A tyrosine on a helix near the C-terminus of Ferredoxin-1, a cyanobacterial electron carrier, lay in the middle of the site covered by an 80-residue minibinder. Every complex described here was modeled, and every binding outcome is a prediction rather than a measurement.

Target sequence: MTVYQVRLINEAQGLDCTIPVPDDQYILDIAKDNGIRLPSGCEQGDCSVCVAKLLNGQVDQREQKFLRPAEIALGYTVTCVAYPRSDCTLYTHQEQVLYQSSLYHQPNSD

Starting binder: GLSLEEARRLFTFTMMYAREQGRGLSLDEFRRELRRRFPNVSEELIERIVEITRRNRRIPYPPSREFLDLIFDLIASYLQ

Backbone model:
């Protein structure tokens, strides 16, 4: 078990903190254990409520069932089922941003 | 039809508001908010959004990817 430093930021939310997350624990769960208030929803990888954007580092979110490959490539991360695989930085509260960006990738315009 | 900006606003609002249905918001309130916020959107489109939401709600859970795709495809079909 390796413990990674996960930085959670969002200036509009007044959030900039770093927490130790073991590589076998979900980032959202450890954030909650550390008293950090993050959006949560289904907690089963099947919704967008907890979505953050990976700015740096790597995560493993193999259990997620919501994001398309293109969204994952842009850094979107379902934090309720995401394990850290390096020290990483996540920009939190990105659900609305995910929706706002969706029409840039219209089904027939790809 | 809708401009891209109107479609984006409508899609985003629908997704954000629809996830609140499990917190006591009714479909009638959702419909009223859609009409109020999007006065240039046809009644036909509003009713189709509401119907997709009714058929796909997962109380108490937030909407699924399937719901997102249905709303996206519907709204995109009204783009100019």
């Amino acid at each position: 078990m390796t413990v990674y430093q996960v930085r959670l930021i969002n200036e509009a939310q007044g959030l900039d903190c770093t927490i130790p997350v073991p590589d076998d624990q979900y980032i959202l769960d450890i954030a909650k254990d550390n008293g950090i208030r993050l959006p949560s929803g289904c907690e089963q990888g099947d919704c967008s409520v907890c979505v953050a954007k990976l700015l740096n580092g790597q995560v493993d979110q193999r259990e997620q069932k919501f994001l398309r490959p293109a969204e994952i490539a842009l850094g979107y991360t379902v934090t309720c089922v995401a394990y850290p695989r390096s020290d990483c930085t996540l920009y939190t509260h990105q659900e609305q941003v995910l929706y706002q960006s969706s029409l840039y990738h219209q089904p027939n315009s790809d | 039809g809708l401009s891209l900006e109107e479609a984006r606003r409508l899609f985003t609002f629908t997704m954000m508001y629809a996830r609140e249905q499990g917190r006591g918001l009714s479909l009638d309130e959702f419909r009223r908010e859609l009409r109020r916020r999007f006065p240039n959107v046809s009644e036909e489109l509003i009713e189709r959004i509401v119907e997709i939401t009714r058929r796909n709600r997962r109380i108490p859970y937030p909407p699924s990817r399937e719901f997102l795709d249905l709303i996206f495809d519907l709204i995109a079909s009204y783009l100019q």

That tyrosine, target Y99, was surrounded by F11, T12, M15 and M16 from the binder's first helix and L68 from its fourth. The fourth helix also reached the target loop carrying F66 and R68, while a binder loop lay against target D46 and C47. Each design was made from the best one so far, the parent sequence, and compared with it.

## Design 1: M15K/R65M/L68I

Binder M15 rested on target Y99, and binder L68 on target F66 and Y99. Binder R65 hydrogen-bonded to the target's F66 backbone and paired with its E71. Upon M15K/R65M/L68I, the complex was predicted to form far less readily. No reliable pose emerged, so contacts could not explain the loss.

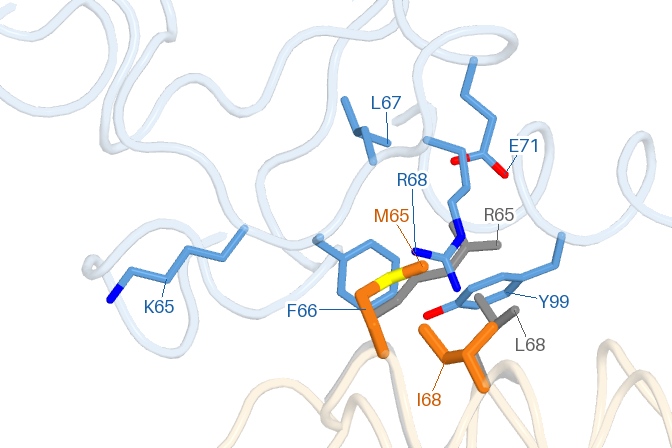
R65M and L68I overlaid on the earlier pose near target F66, R68, E71 and Y99, with old side chains gray, new ones orange and target residues blue. These views use one predicted model apiece and draw its polar contacts as dashes; a bond that most other predictions lack is treated as absent in the text.

## Design 2: A7S/R8S/A76M

In the first helix, A7 grazed target L103 and R8 lay across target L103 and Y104; A76, in the fourth, had no steady partner. A7S/R8S/A76M was expected to raise affinity, and became the parent sequence. S7 still only grazed the target, but S8 hydrogen-bonded to its Q100 backbone, M76 covered its L103, and binder L4 reached its Y104. Either the hydrogen bond or the added nonpolar packing could have helped.

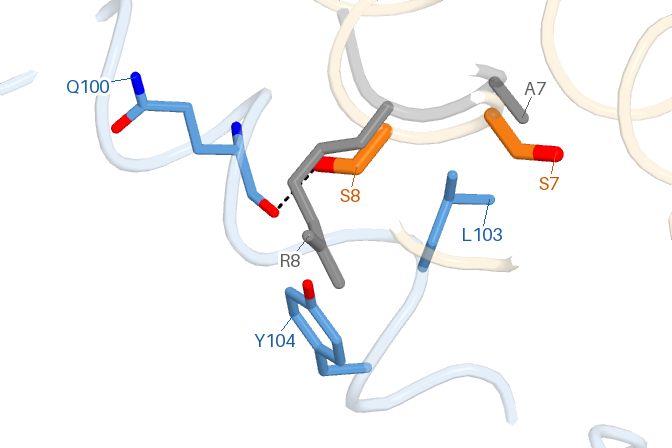
R8S and A7S beside target Q100, L103 and Y104.

## Design 3: L68R

Binder L68 sat against target F66 and Y99. What L68R did, basically, was boost predicted binding, and it was carried forward. The arginine left target Y99 but stayed on F66, adding a salt bridge to target E71 and a hydrogen bond to target S102. Binder R65 gave up its own bridge to E71, and binder T12 gained a hydrogen bond to the Y99 backbone. Arginine probably suited this spot because its stem could pack while its tip reached the acid, despite the target's own R68 nearby.

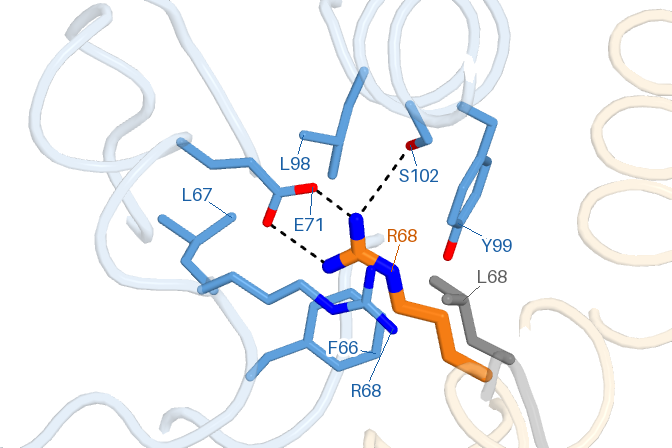
L68R among target F66, R68, E71, Y99 and S102.

## Design 4: L4F/R19Y/M76H

Binder L4 touched target L103 and Y104, with binder M76 also on L103. R19, in the first helix, lay on target V49 and paired with target E95. The L4F/R19Y/M76H variant's computed affinity decreased. The tyrosine kept V49 but lost the salt bridge, the phenylalanine kept only Y104, and the histidine scarcely reached L103. Losing the charge pair or uncovering that leucine may have been responsible.

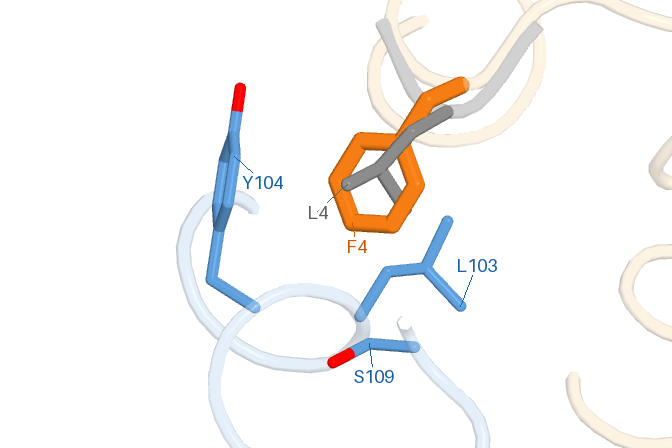
L4F near target L103 and Y104.

## Design 5: F11M/T12N

Binder F11 nestled against target Y99, S102 and L103, while T12 hydrogen-bonded to the target backbone at Y99 and Q100. With F11M/T12N present, the binder's hold was predicted to loosen greatly. M11 lacked the contact with target S102, N12 touched only target Q96, and binder S8 lost its hydrogen bond. The first helix seemed less well seated, though the two effects could not be separated.

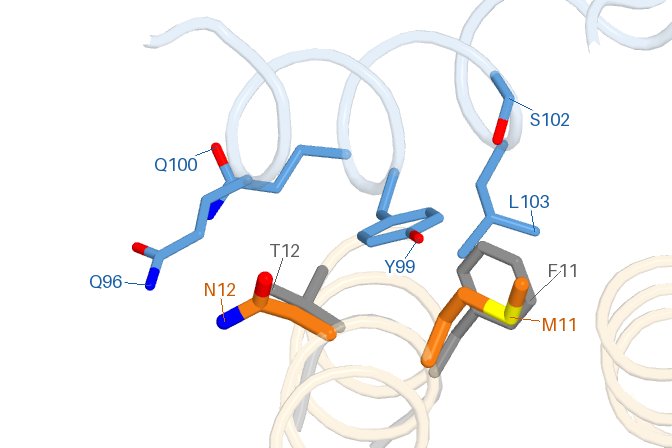
T12N and F11M facing target Q96, Y99, Q100, S102 and L103.

## Design 6: S8Q/S64Y

Binder S8 bonded to the target's Q100 backbone and touched its Y104; S64, in a binder loop, brushed target D46 and F66. Upon S8Q/S64Y, the modeled complex formed less readily. Yet Q8 hydrogen-bonded to the target backbone at Y99, Q100 and L103, and Y64 lay against target C42, D46 and C47. Binder P62 did lose target V49, but the contacts offered no clear explanation.

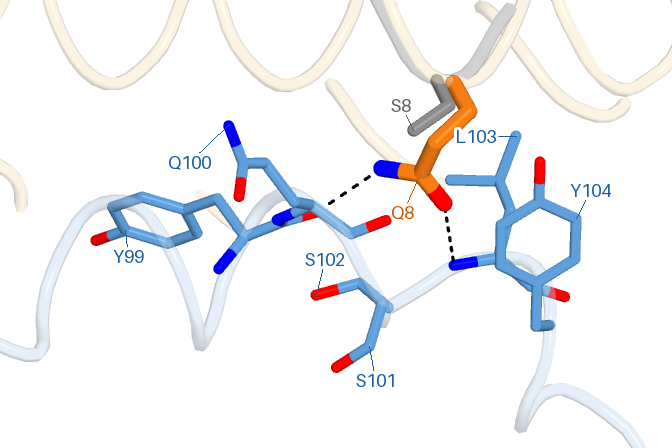
S8Q alongside target Y99, Q100, L103 and Y104.

## Design 7: M16E

M16, in the binder's first helix, stretched over target E95, Q96 and Y99. M16E was expected to lower affinity sharply. The glutamate traded that packing for a hydrogen bond to Q96. It probably suffered both from losing nonpolar contact and from bringing a negative charge near E95.

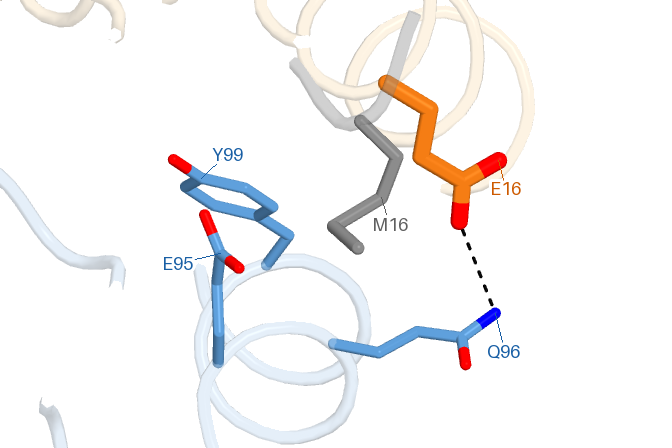
M16E opposite target E95, Q96 and Y99.

## Design 8: R58A

From a binder loop, R58 formed a salt bridge with target D46 and hydrogen-bonded to its backbone. R58A basically left predicted binding as it was, and the parent sequence was retained. The alanine made no lasting contact. Perhaps the charge pair had been worth little, as is common where water competes for both partners.

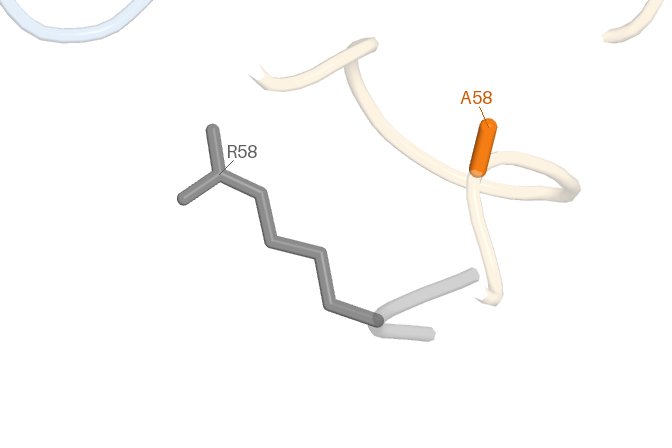
R58A with the old binder overlaid on the new pose and no target residue close enough to draw.

## Design 9: M16F

Binder M16, lying on target E95, Q96 and Y99, was next exchanged for an aromatic residue. The M16F variant's predicted affinity decreased. The ring kept the same partners, but binder T12 lost its hydrogen bond to the Y99 backbone. Nonpolar character alone was apparently insufficient, and flexible methionine may have fitted without disturbing its neighbors.

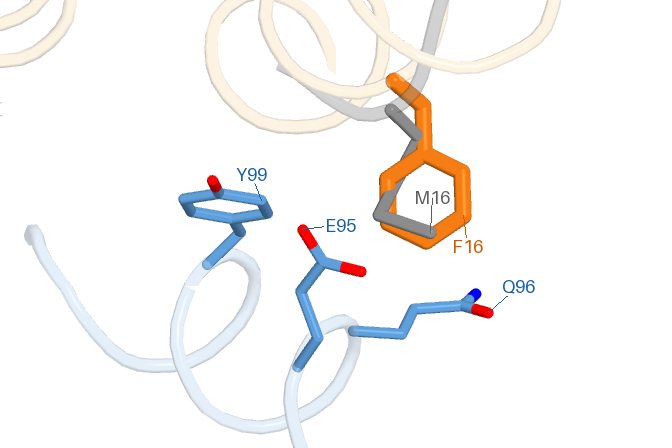
M16F against target E95, Q96 and Y99.

## Design 10: F11Y/D69I/L79Q

Binder F11 contacted target Y99, S102 and L103, and D69, in the fourth helix, paired with target R68. L79, in the binder's tail, had no regular partner. With F11Y/D69I/L79Q present, the hold was expected to loosen greatly. The binder could not be placed with confidence, leaving open whether the added hydroxyl, the removed charge or the altered tail mattered.

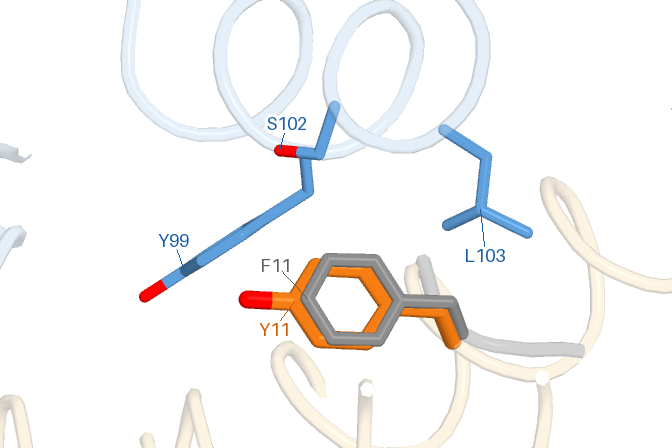
F11Y overlaid on the earlier pose beside target Y99, S102 and L103.

## Design 11: T12A/R65Q/R68K

Binder T12 hydrogen-bonded to the target backbone at Y99 and Q100, and binder R65 did so at L67. Binder R68 engaged target F66, E71 and S102. Upon T12A/R65Q/R68K, the complex was predicted to form much less readily. There was no trustworthy pose to inspect. Alanine lacks threonine's hydroxyl, but any of these mutations could have contributed.

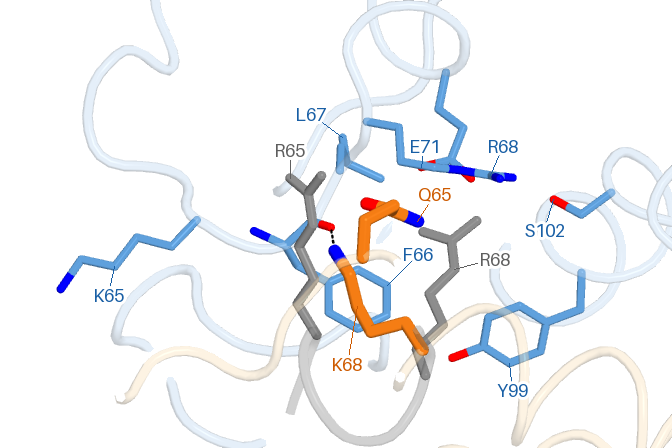
R68K and R65Q near target F66, L67, R68 and E71.

## Design 12: F11W

Here only binder F11 changed, at its seat among target Y99, S102 and L103. F11W was expected to lower affinity substantially. Tryptophan kept Y99 and L103 and even hydrogen-bonded to the Y99 backbone, but no longer touched S102. The site seemed to prefer phenylalanine's particular shape over an extra polar contact.

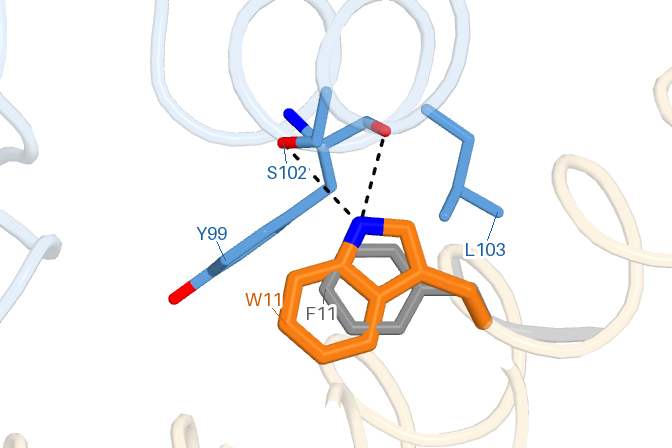
F11W among target Y99, S102 and L103.

## Design 13: S7Y/F11H/R68Q

Binder S7 skimmed target L103, F11 occupied its seat on the target helix, and binder R68 bridged to target E71. What S7Y/F11H/R68Q did was reduce computed binding. Y7 stayed peripheral, and H11 bonded to the target's Y99 backbone while losing S102 and L103. Binder Q68 kept target F66 and hydrogen-bonded to target R68, but the salt bridge was gone. Either loss could have mattered.

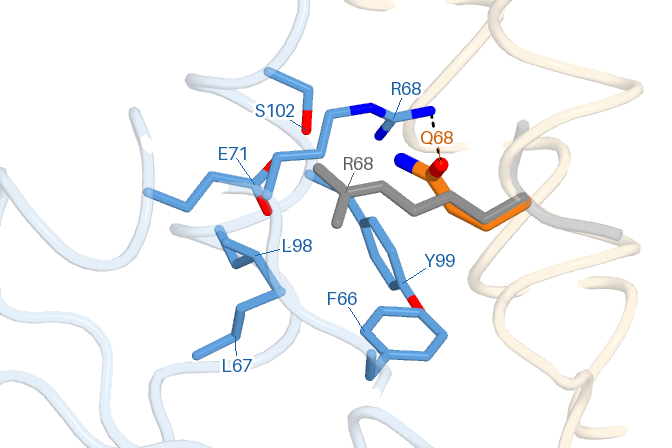
R68Q with target F66, R68, E71 and S102.

## Design 14: S7A/A18V

In the binder's first helix, S7 only brushed target L103, and A18 made no consistent target contact. The S7A/A18V variant's predicted affinity increased, and it became the parent sequence. Neither new side chain added a contact, so the interface did not explain the gain. Alanine's preference for helices, or valine packing within the binder, might have steadied the fold.

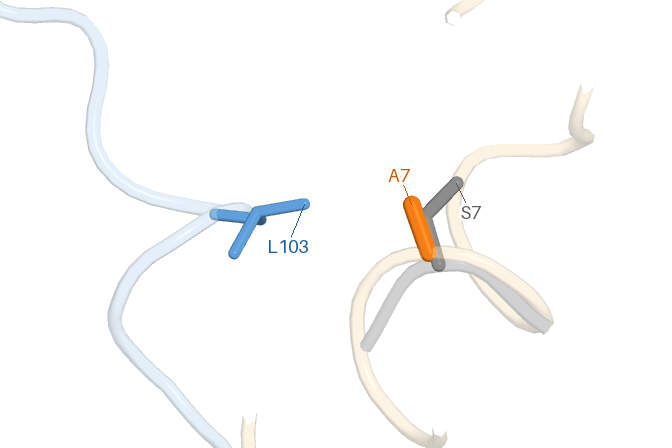
S7A beside target L103.

## Design 15: T12N

Binder T12 still lay against target Y99 and Q100 and hydrogen-bonded to their backbone. With T12N alone, the modeled hold loosened greatly. Asparagine touched both residues but bonded to neither, and binder R65 lost its bond to target L67. Threonine's short reach probably placed its hydroxyl where the target backbone could use it, which may also explain part of design 5.

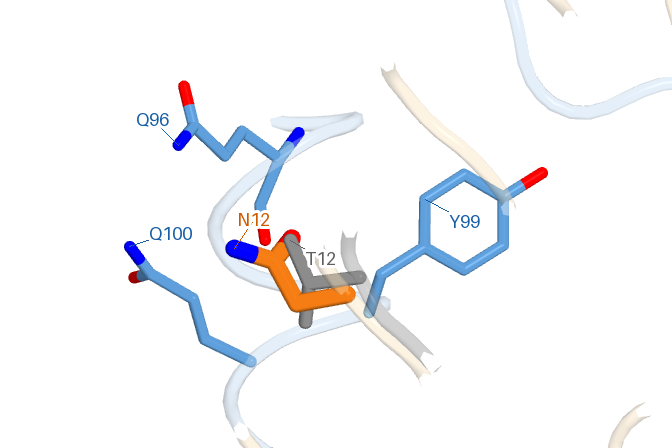
T12N facing target Q96, Y99 and Q100.

## Design 16: R68L

Binder R68 now rested on target F66 and R68, hydrogen-bonded to the F66 backbone and paired with target E71. The reversion R68L was expected to lower affinity steeply. Leucine returned to target F66 and Y99 without those polar links, while binder T12 and R65 lost their bonds to target Y99 and L67, respectively. This mirrored design 3, suggesting that arginine also helped position its neighbors.

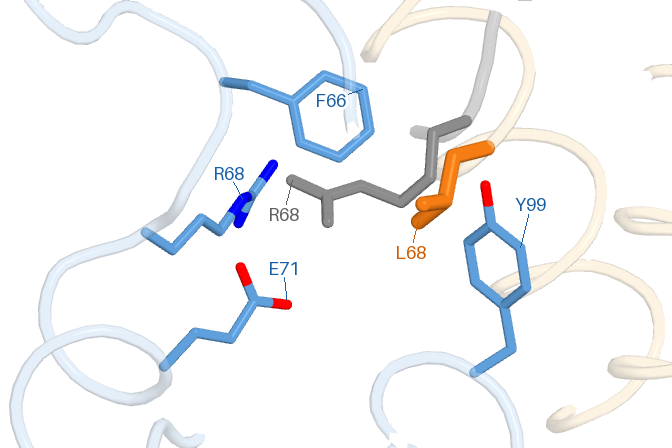
R68L among target F66, R68, E71 and Y99.

## What the predictions favor

Design 14 was the best overall, with predicted binding far better than the start. It carried R8S/A18V/L68R/A76M, position 7 having returned to alanine.

Final binder: GLSLEEASRLFTFTMMYVREQGRGLSLDEFRRELRRRFPNVSEELIERIVEITRRNRRIPYPPSREFRDLIFDLIMSYLQ

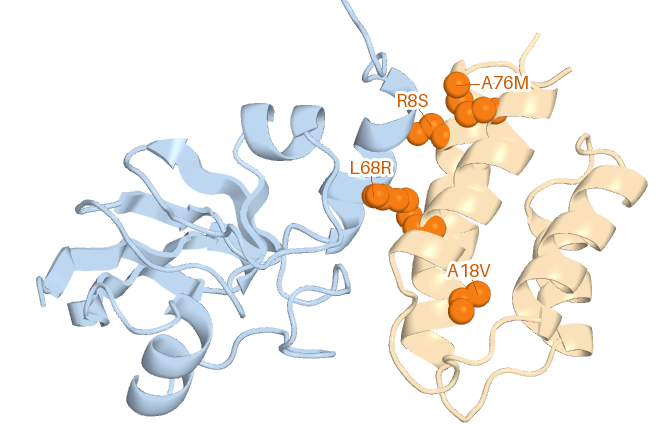
The final complex, with the target pale blue, the binder pale orange and side chains that differ from the start as orange spheres.

The predictions favor a close fit around target Y99: phenylalanine at binder position 11, threonine at 12 to bond with the target backbone, and flexible, nonpolar methionine at 16. They also favor arginine at binder position 68, lying on target F66 and reaching target E71. Single mutations support each of these choices.

Less certainly, since they changed only in combination, the models favor a small serine at binder position 8, nonpolar L4 and M76 over target L103, and keeping binder A7, M15, V18, R19, R65 and D69. The salt bridge from binder R58 appears dispensable.

They argue against an acid or phenyl ring at binder position 16, tryptophan at 11, asparagine at 12 and leucine at 68. Along the target's Y99 helix, they disfavor trading well-fitted packing for a new hydrogen bond.